# Designing a minibinder against Lactobacillaceae thioredoxin

Our target is thioredoxin from Lactobacillaceae.

Target sequence: MIEPVDKTTFATVADGTALTVVDFWADWCGPCKMQEPVLEALDELYDGQVKFASLDVDQHQEIAQQFEIMSIPALVIFKNGQPAEKVVGFHPQAALKKYLDQKLAEVKPA

Starting binder sequence: GLSLKEIRRLVKKEPKKFKSYLRVLFRNIKKSKKAGKNPELVKEAYRGILQANSKFRKLKPGDDYDGIVKMIEKIIDIIEKIQ

Every structure we discuss is a prediction, and every effect on binding is computed from those structures rather than measured.

## 1. Val42Tyr + Arg47Lys + Leu50Phe

Per the model, Val42Tyr + Arg47Lys + Leu50Phe probably impairs recognition of the target severely. All three sit on the binder's helix 3. Originally, Val42 grazes target Gln61, Arg47 forms a salt bridge with target Asp58, and Leu50 nestles against target Trp28, Val57, Ile69 and Met70. The candidate has no reliable docking position. The new rings may crowd the interface, but we cannot single out one mutation.

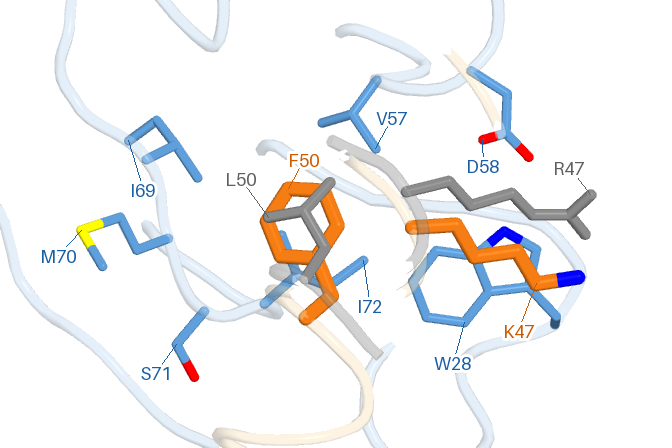
Leu50Phe and Arg47Lys near target Trp28, Asp58 and Met70, with old side chains gray, new ones orange and target residues blue. Here and below, any dashes link polar atoms that lie close in one sampled model; the description keeps to bonds found in a majority of the models.

## 2. Lys33Arg + Gln51Met

With Lys33Arg + Gln51Met, the binder likely ranks above the baseline, still our starting design. On helix 2, Lys33 only rests against target Glu62. Arginine, with its broad, hydrogen-donating tip, keeps that contact and hydrogen-bonds to target Gln61 and Gln65. On helix 3, methionine lies against target Trp28 as glutamine did, but offers the ring a greasier partner. Either could help, and both enter the baseline.

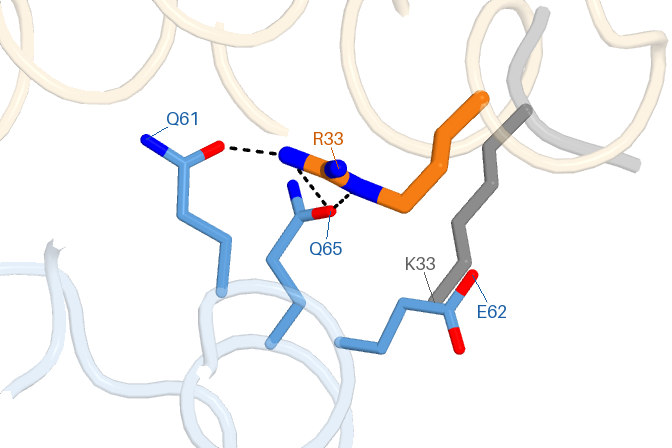
Lys33Arg beside target Gln61, Glu62 and Gln65.

## 3. Phe26Arg + Tyr46Val

Once Phe26Arg + Tyr46Val is introduced, the binder is predicted to become much weaker. Look at what these rings do in the baseline. Phe26, on helix 2, covers target Gln65, Glu68 and Met70. Tyr46, on helix 3, lies along target Gln61, Ala64 and Gln65 and hydrogen-bonds to the target's Ile69 backbone. Without them the model cannot place the binder, plausibly because neither replacement supplies that broad surface.

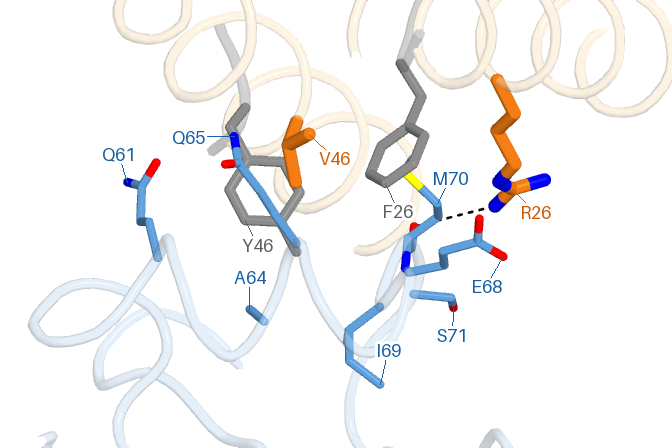
Tyr46Val and Phe26Arg near target Gln61, Gln65, Ile69 and Met70.

## 4. Phe26Leu + Arg33Val + Met51Gln

Per the model, Phe26Leu + Arg33Val + Met51Gln probably damages recognition badly. We trade the ring at binder position 26 for a smaller side chain, remove Arg33's hydrogen-bonding tip, and restore glutamine beside target Trp28. No dependable complex emerges, so the individual costs stay unknown.

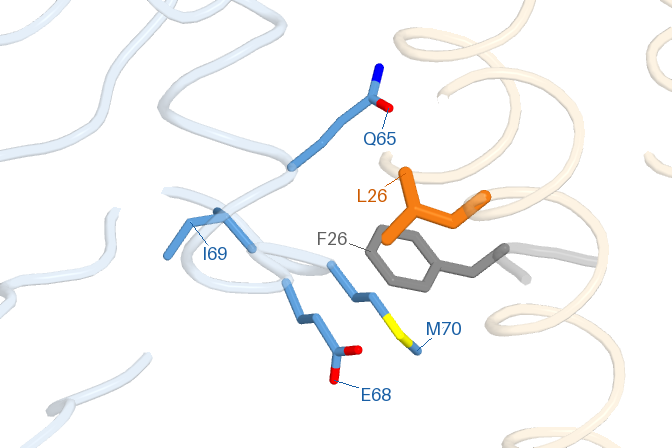
Phe26Leu near target Gln65, Glu68 and Met70.

## 5. Ser54Val

With Ser54Val, the binder likely ranks above the baseline. Ser54, on helix 3, hydrogen-bonds to target Ser71 and the Ile72 backbone. Valine gives up those bonds and instead tucks against target Trp28, Pro31 and Ile72. Notice that losing hydrogen bonds can pay: this nonpolar patch seems to prefer a compact hydrophobic group. We carry Val54 forward.

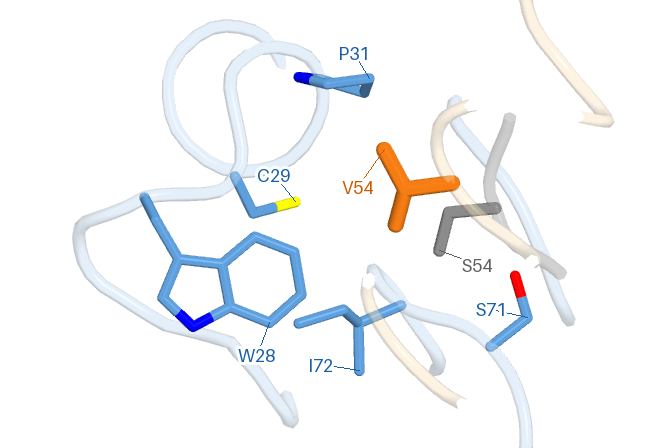
Ser54Val among target Trp28, Pro31, Ser71 and Ile72.

## 6. Asn28Gln + Lys55Arg + Gly67Leu

Once Asn28Gln + Lys55Arg + Gly67Leu is introduced, the binder is predicted to become tighter. These positions, on helices 2, 3 and 4 respectively, make no lasting contact with the target before or after, and binder Asn53 even loses its packing against target Met70. So contacts do not explain the gain. Leucine favors a helix more than glycine does, which might steady the fold, but that is a guess. All three join the baseline.

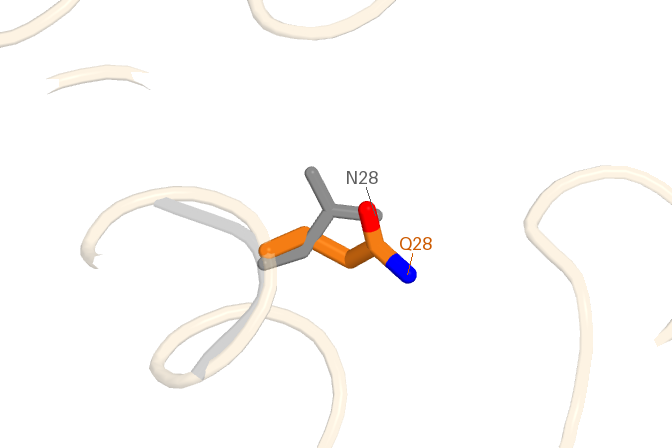
Asn28Gln, with no target residue close enough to draw.

## 7. Lys30Ala + Asn53Gln

Per the model, Lys30Ala + Asn53Gln probably impairs recognition sharply. Lys30, on helix 2, leans on target Gln65 and forms a salt bridge with Glu68; alanine only brushes Gln65. On helix 3, the longer Gln53 still touches target Ser71 but loses asparagine's hydrogen bond to the target's Met70 backbone. Either lost polar link could matter.

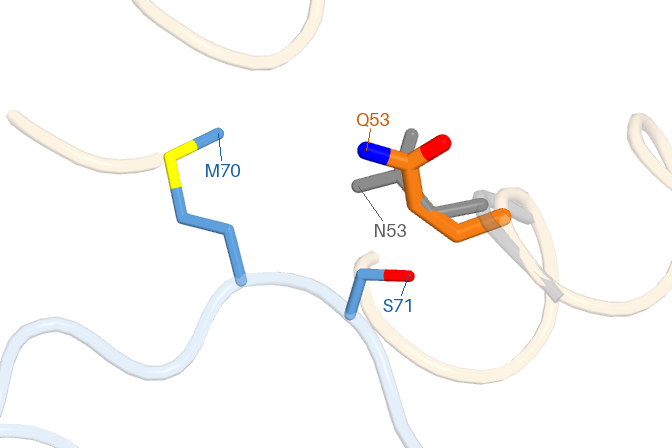
Asn53Gln beside target Met70 and Ser71.

## 8. Phe26Met + Lys30Arg

With Phe26Met + Lys30Arg, the binder likely ranks far below the baseline. Met26 keeps target Gln65 and Met70 but lets go of Glu68. Arg30 preserves the salt bridge to Glu68 but leaves Gln65, and binder Arg47 loses its bridge to target Asp58. Conserving hydrophobicity and charge is apparently not enough here; shape may count too.

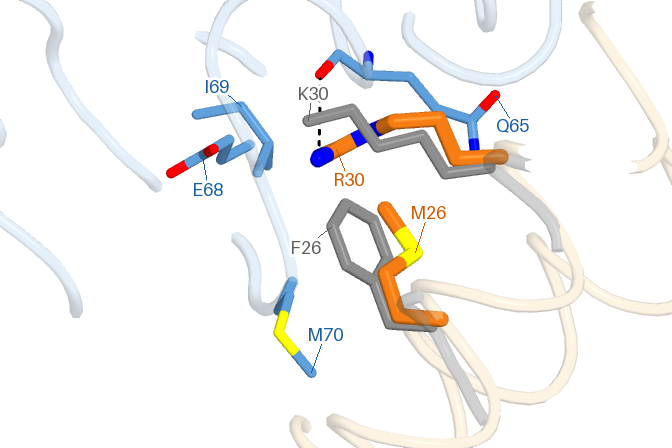
Phe26Met and Lys30Arg near target Gln65, Glu68 and Met70.

## 9. Lys30Thr + Arg33Tyr + Arg57Lys

Once Lys30Thr + Arg33Tyr + Arg57Lys is introduced, the binder is expected to become far weaker. Thr30 has no lasting target contact. Tyr33 rests on target Glu62 and Gln65, without arginine's hydrogen bonds or the salt bridge it makes to Glu62 in the current baseline. In a binder loop, Lys57 leaves target Pro31 and just skims Gly89 and Phe90. Stripping positive charge from opposite the target's glutamates is a plausible cause.

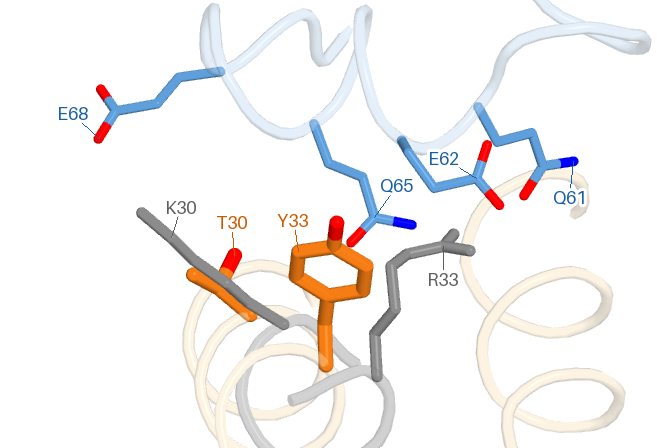
Arg33Tyr and Lys30Thr facing target Glu62, Gln65 and Glu68.

## 10. Leu22Val + Arg33Gln + Leu50Trp

Per the model, Leu22Val + Arg33Gln + Leu50Trp probably hurts recognition greatly. Position 22, on helix 2, grazes target Met70 either way, while Gln33 forfeits arginine's polar links. Trp50 spreads out to target Gln61, Ala64 and Ile72 and hydrogen-bonds to the Ile69 backbone, yet binder Arg23, Phe26 and Tyr46 each lose some packing. The big ring may gain its contacts at its neighbors' expense.

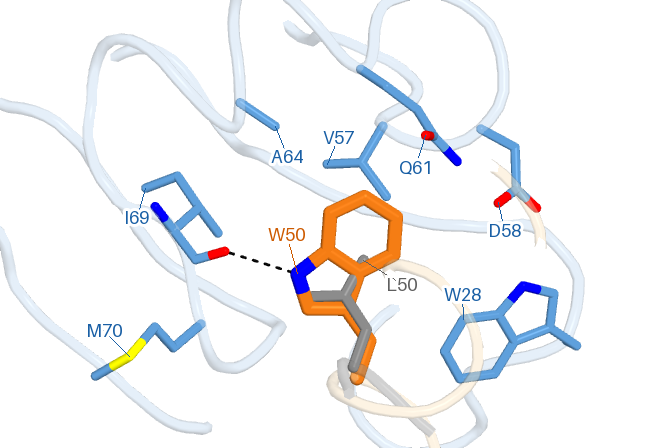
Leu50Trp among target Trp28, Val57, Gln61, Ala64 and Met70.

## 11. Leu50Arg

With Leu50Arg, the binder likely ranks far below the baseline. Here we test position 50 alone, and the model finds no convincing way to dock the binder. Leucine's surroundings, target Trp28, Val57, Ile69 and Met70, are hydrophobic, and burying a long, charged side chain there is presumably costly.

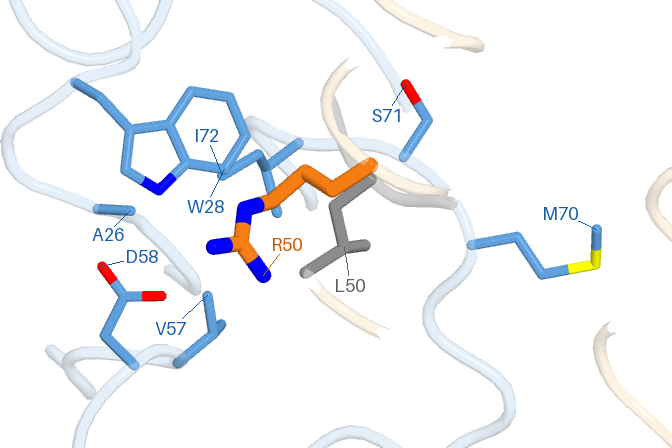
Leu50Arg laid onto the baseline's pose, near target Trp28, Val57 and Met70.

## 12. Leu22Ala + Asn53Asp

Once Leu22Ala + Asn53Asp is introduced, the binder is predicted to become neither tighter nor weaker. Ala22, like leucine, only skims target Met70. Asp53 exchanges the hydrogen bond to the target's Met70 backbone for one to Ser71. That backbone bond therefore seems replaceable, at least by a residue of asparagine's size. We keep the baseline.

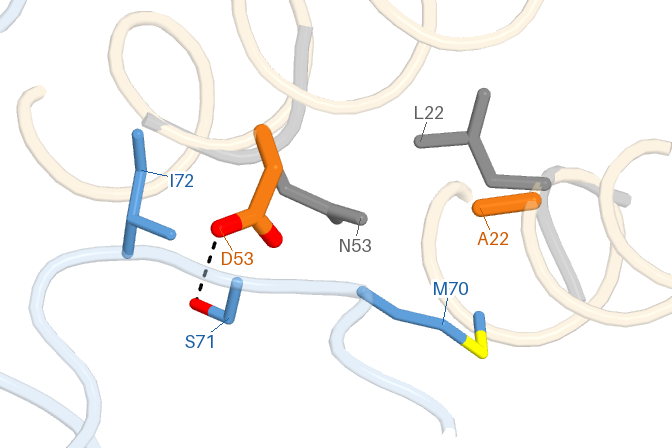
Asn53Asp and Leu22Ala near target Met70 and Ser71.

## 13. Phe26Glu

Per the model, Phe26Glu probably impairs recognition severely. Glutamate hydrogen-bonds to target Gln65 and still touches Met70, but loses the ring's packing against Gln65 and Glu68. It also brings negative charge near Glu68. Together with the earlier substitutions here, this suggests that the site wants a broad aromatic face.

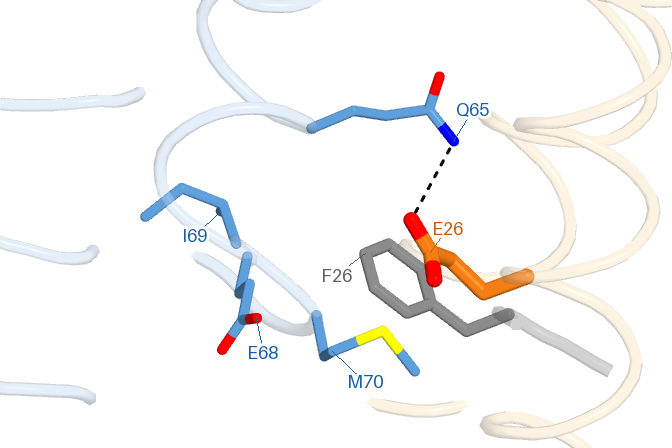
Phe26Glu beside target Gln65, Glu68 and Met70.

## 14. Arg47Lys

With Arg47Lys, the binder likely ranks alongside the baseline. Lysine drops the salt bridge to target Asp58 and settles against target Trp28, so that bridge looks dispensable. Think back to our first candidate: suspicion now shifts toward Val42Tyr and Leu50Phe, although the baseline has since changed. Arg47 stays.

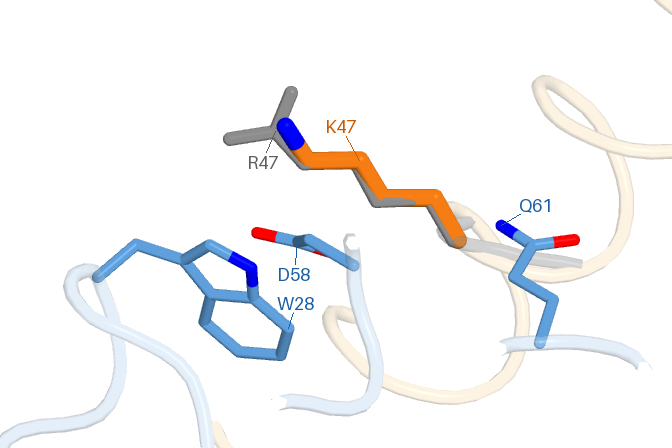
Arg47Lys near target Trp28, Asp58 and Gln61.

## 15. Lys43Arg + Leu50Gln

Once Lys43Arg + Leu50Gln is introduced, the binder is expected to become much weaker. On helix 3, Arg43 keeps lysine's packing and backbone hydrogen bond with target Gln61. Gln50 gains hydrogen bonds to the target backbone at Ile69 and Ser71, but no longer packs against Val57, Ile69 or Ser71. That lost packing is the likelier cause, though it is not isolated.

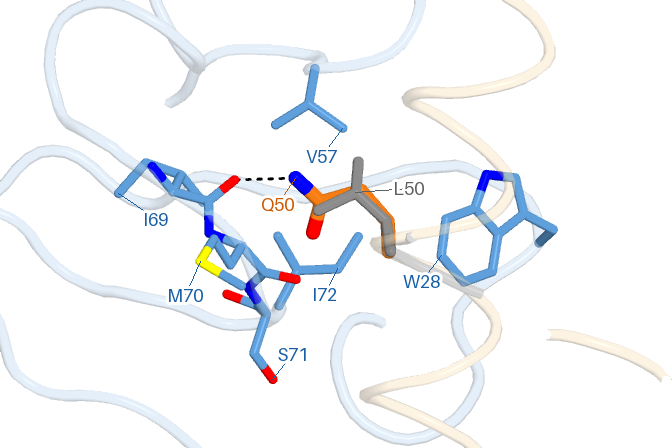
Leu50Gln among target Trp28, Val57, Ile69, Met70 and Ser71.

## 16. Asn53Tyr

Per the model, Asn53Tyr probably disrupts recognition badly. Asparagine sits close against the target loop at Met70 and Ser71; with tyrosine, no trustworthy complex forms. Since aspartate is tolerated and the glutamine candidate fares poorly, we can infer that room here is limited.

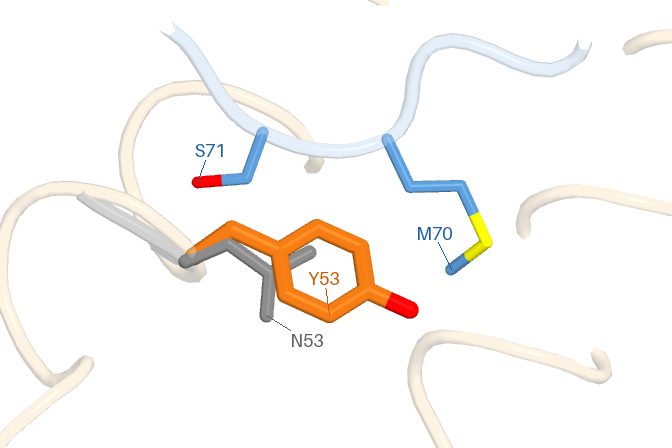
Asn53Tyr laid onto the baseline's pose, beside target Met70 and Ser71.

## 17. Leu22Ile + Val54Phe

With Leu22Ile + Val54Phe, the binder likely ranks far below the baseline. Ile22 now rests against target Met70, while binder Arg23 loses that contact. Phe54 keeps target Pro31 but loses Trp28 and Ile72. The ring may be too large for the niche valine fills, although we cannot separate the two mutations.

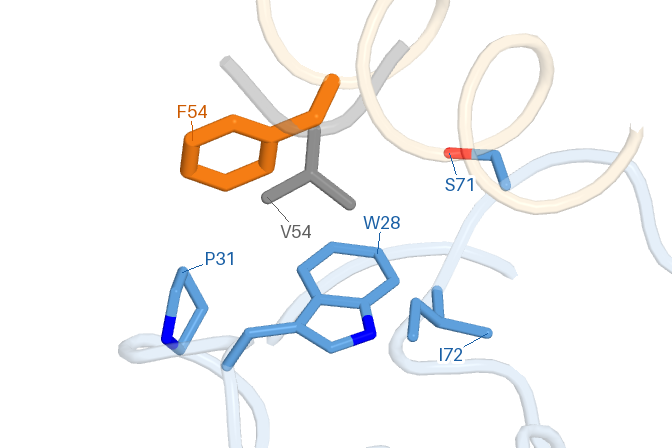
Val54Phe near target Trp28, Pro31 and Ile72.

## 18. Ile29Val + Ile49Val + Leu50Thr

Once Ile29Val + Ile49Val + Leu50Thr is introduced, the binder is predicted to become weaker. Position 29 on helix 2 and position 49 on helix 3 still only graze target Gln65 and Met70, respectively. Thr50 holds target Trp28 and Met70 but loses Val57, Ile69 and Ser71. The drop is milder than for the other candidates altering Leu50, perhaps because threonine underfills the site without crowding it.

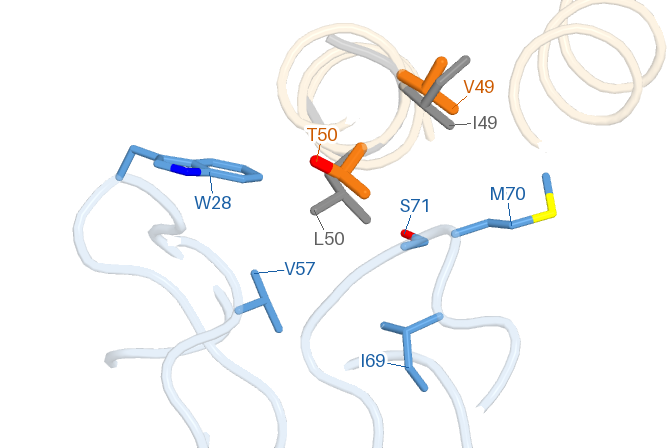
Leu50Thr and Ile49Val near target Trp28, Val57, Ile69 and Met70.

## What this target wants

Our best design is candidate 6, carrying Asn28Gln + Lys33Arg + Gln51Met + Ser54Val + Lys55Arg + Gly67Leu. It is predicted to bind far better than the starting design, with a confidently modelled interface.

Final binder sequence: GLSLKEIRRLVKKEPKKFKSYLRVLFRQIKKSRKAGKNPELVKEAYRGILMANVRFRKLKPGDDYDLIVKMIEKIIDIIEKIQ

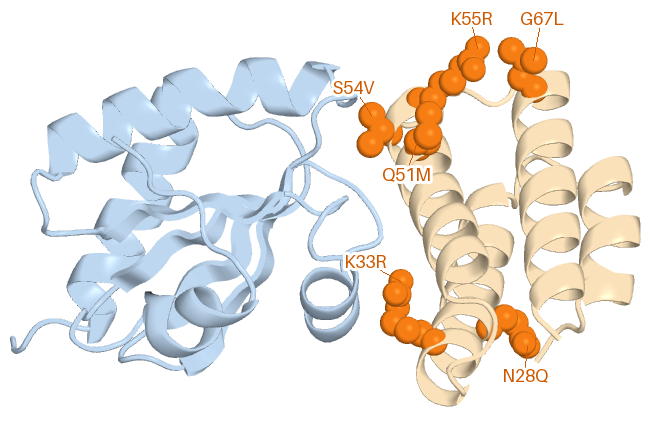
The final complex, with the target pale blue, the binder pale orange and side chains that differ from the start as orange spheres.

So what should we take away? The predictions favor a closely fitted hydrophobic center on the binder's helix 3: Leu50 against target Trp28, Val57, Ile69 and Met70, and a compact Val54 against target Trp28, Pro31 and Ile72. Beside these, they favor an aromatic Phe26 over target Gln65, Glu68 and Met70, and a short polar residue at binder position 53.

At the rim, the favored designs set Lys30 opposite target Glu68 and Arg33 opposite target Gln61, Glu62 and Gln65. They also hold Tyr46 along the target's helix and Met51 on target Trp28, although none of these four is tested alone. Binder position 47 accepts lysine, and position 22 appears to tolerate alanine.

Finally, the predictions argue against charged or polar side chains in place of the binder's Phe26 or Leu50, and against bulky rings at its positions 50, 53 and 54. Where this target offers a nonpolar surface, they favor a snug fit over an extra hydrogen bond.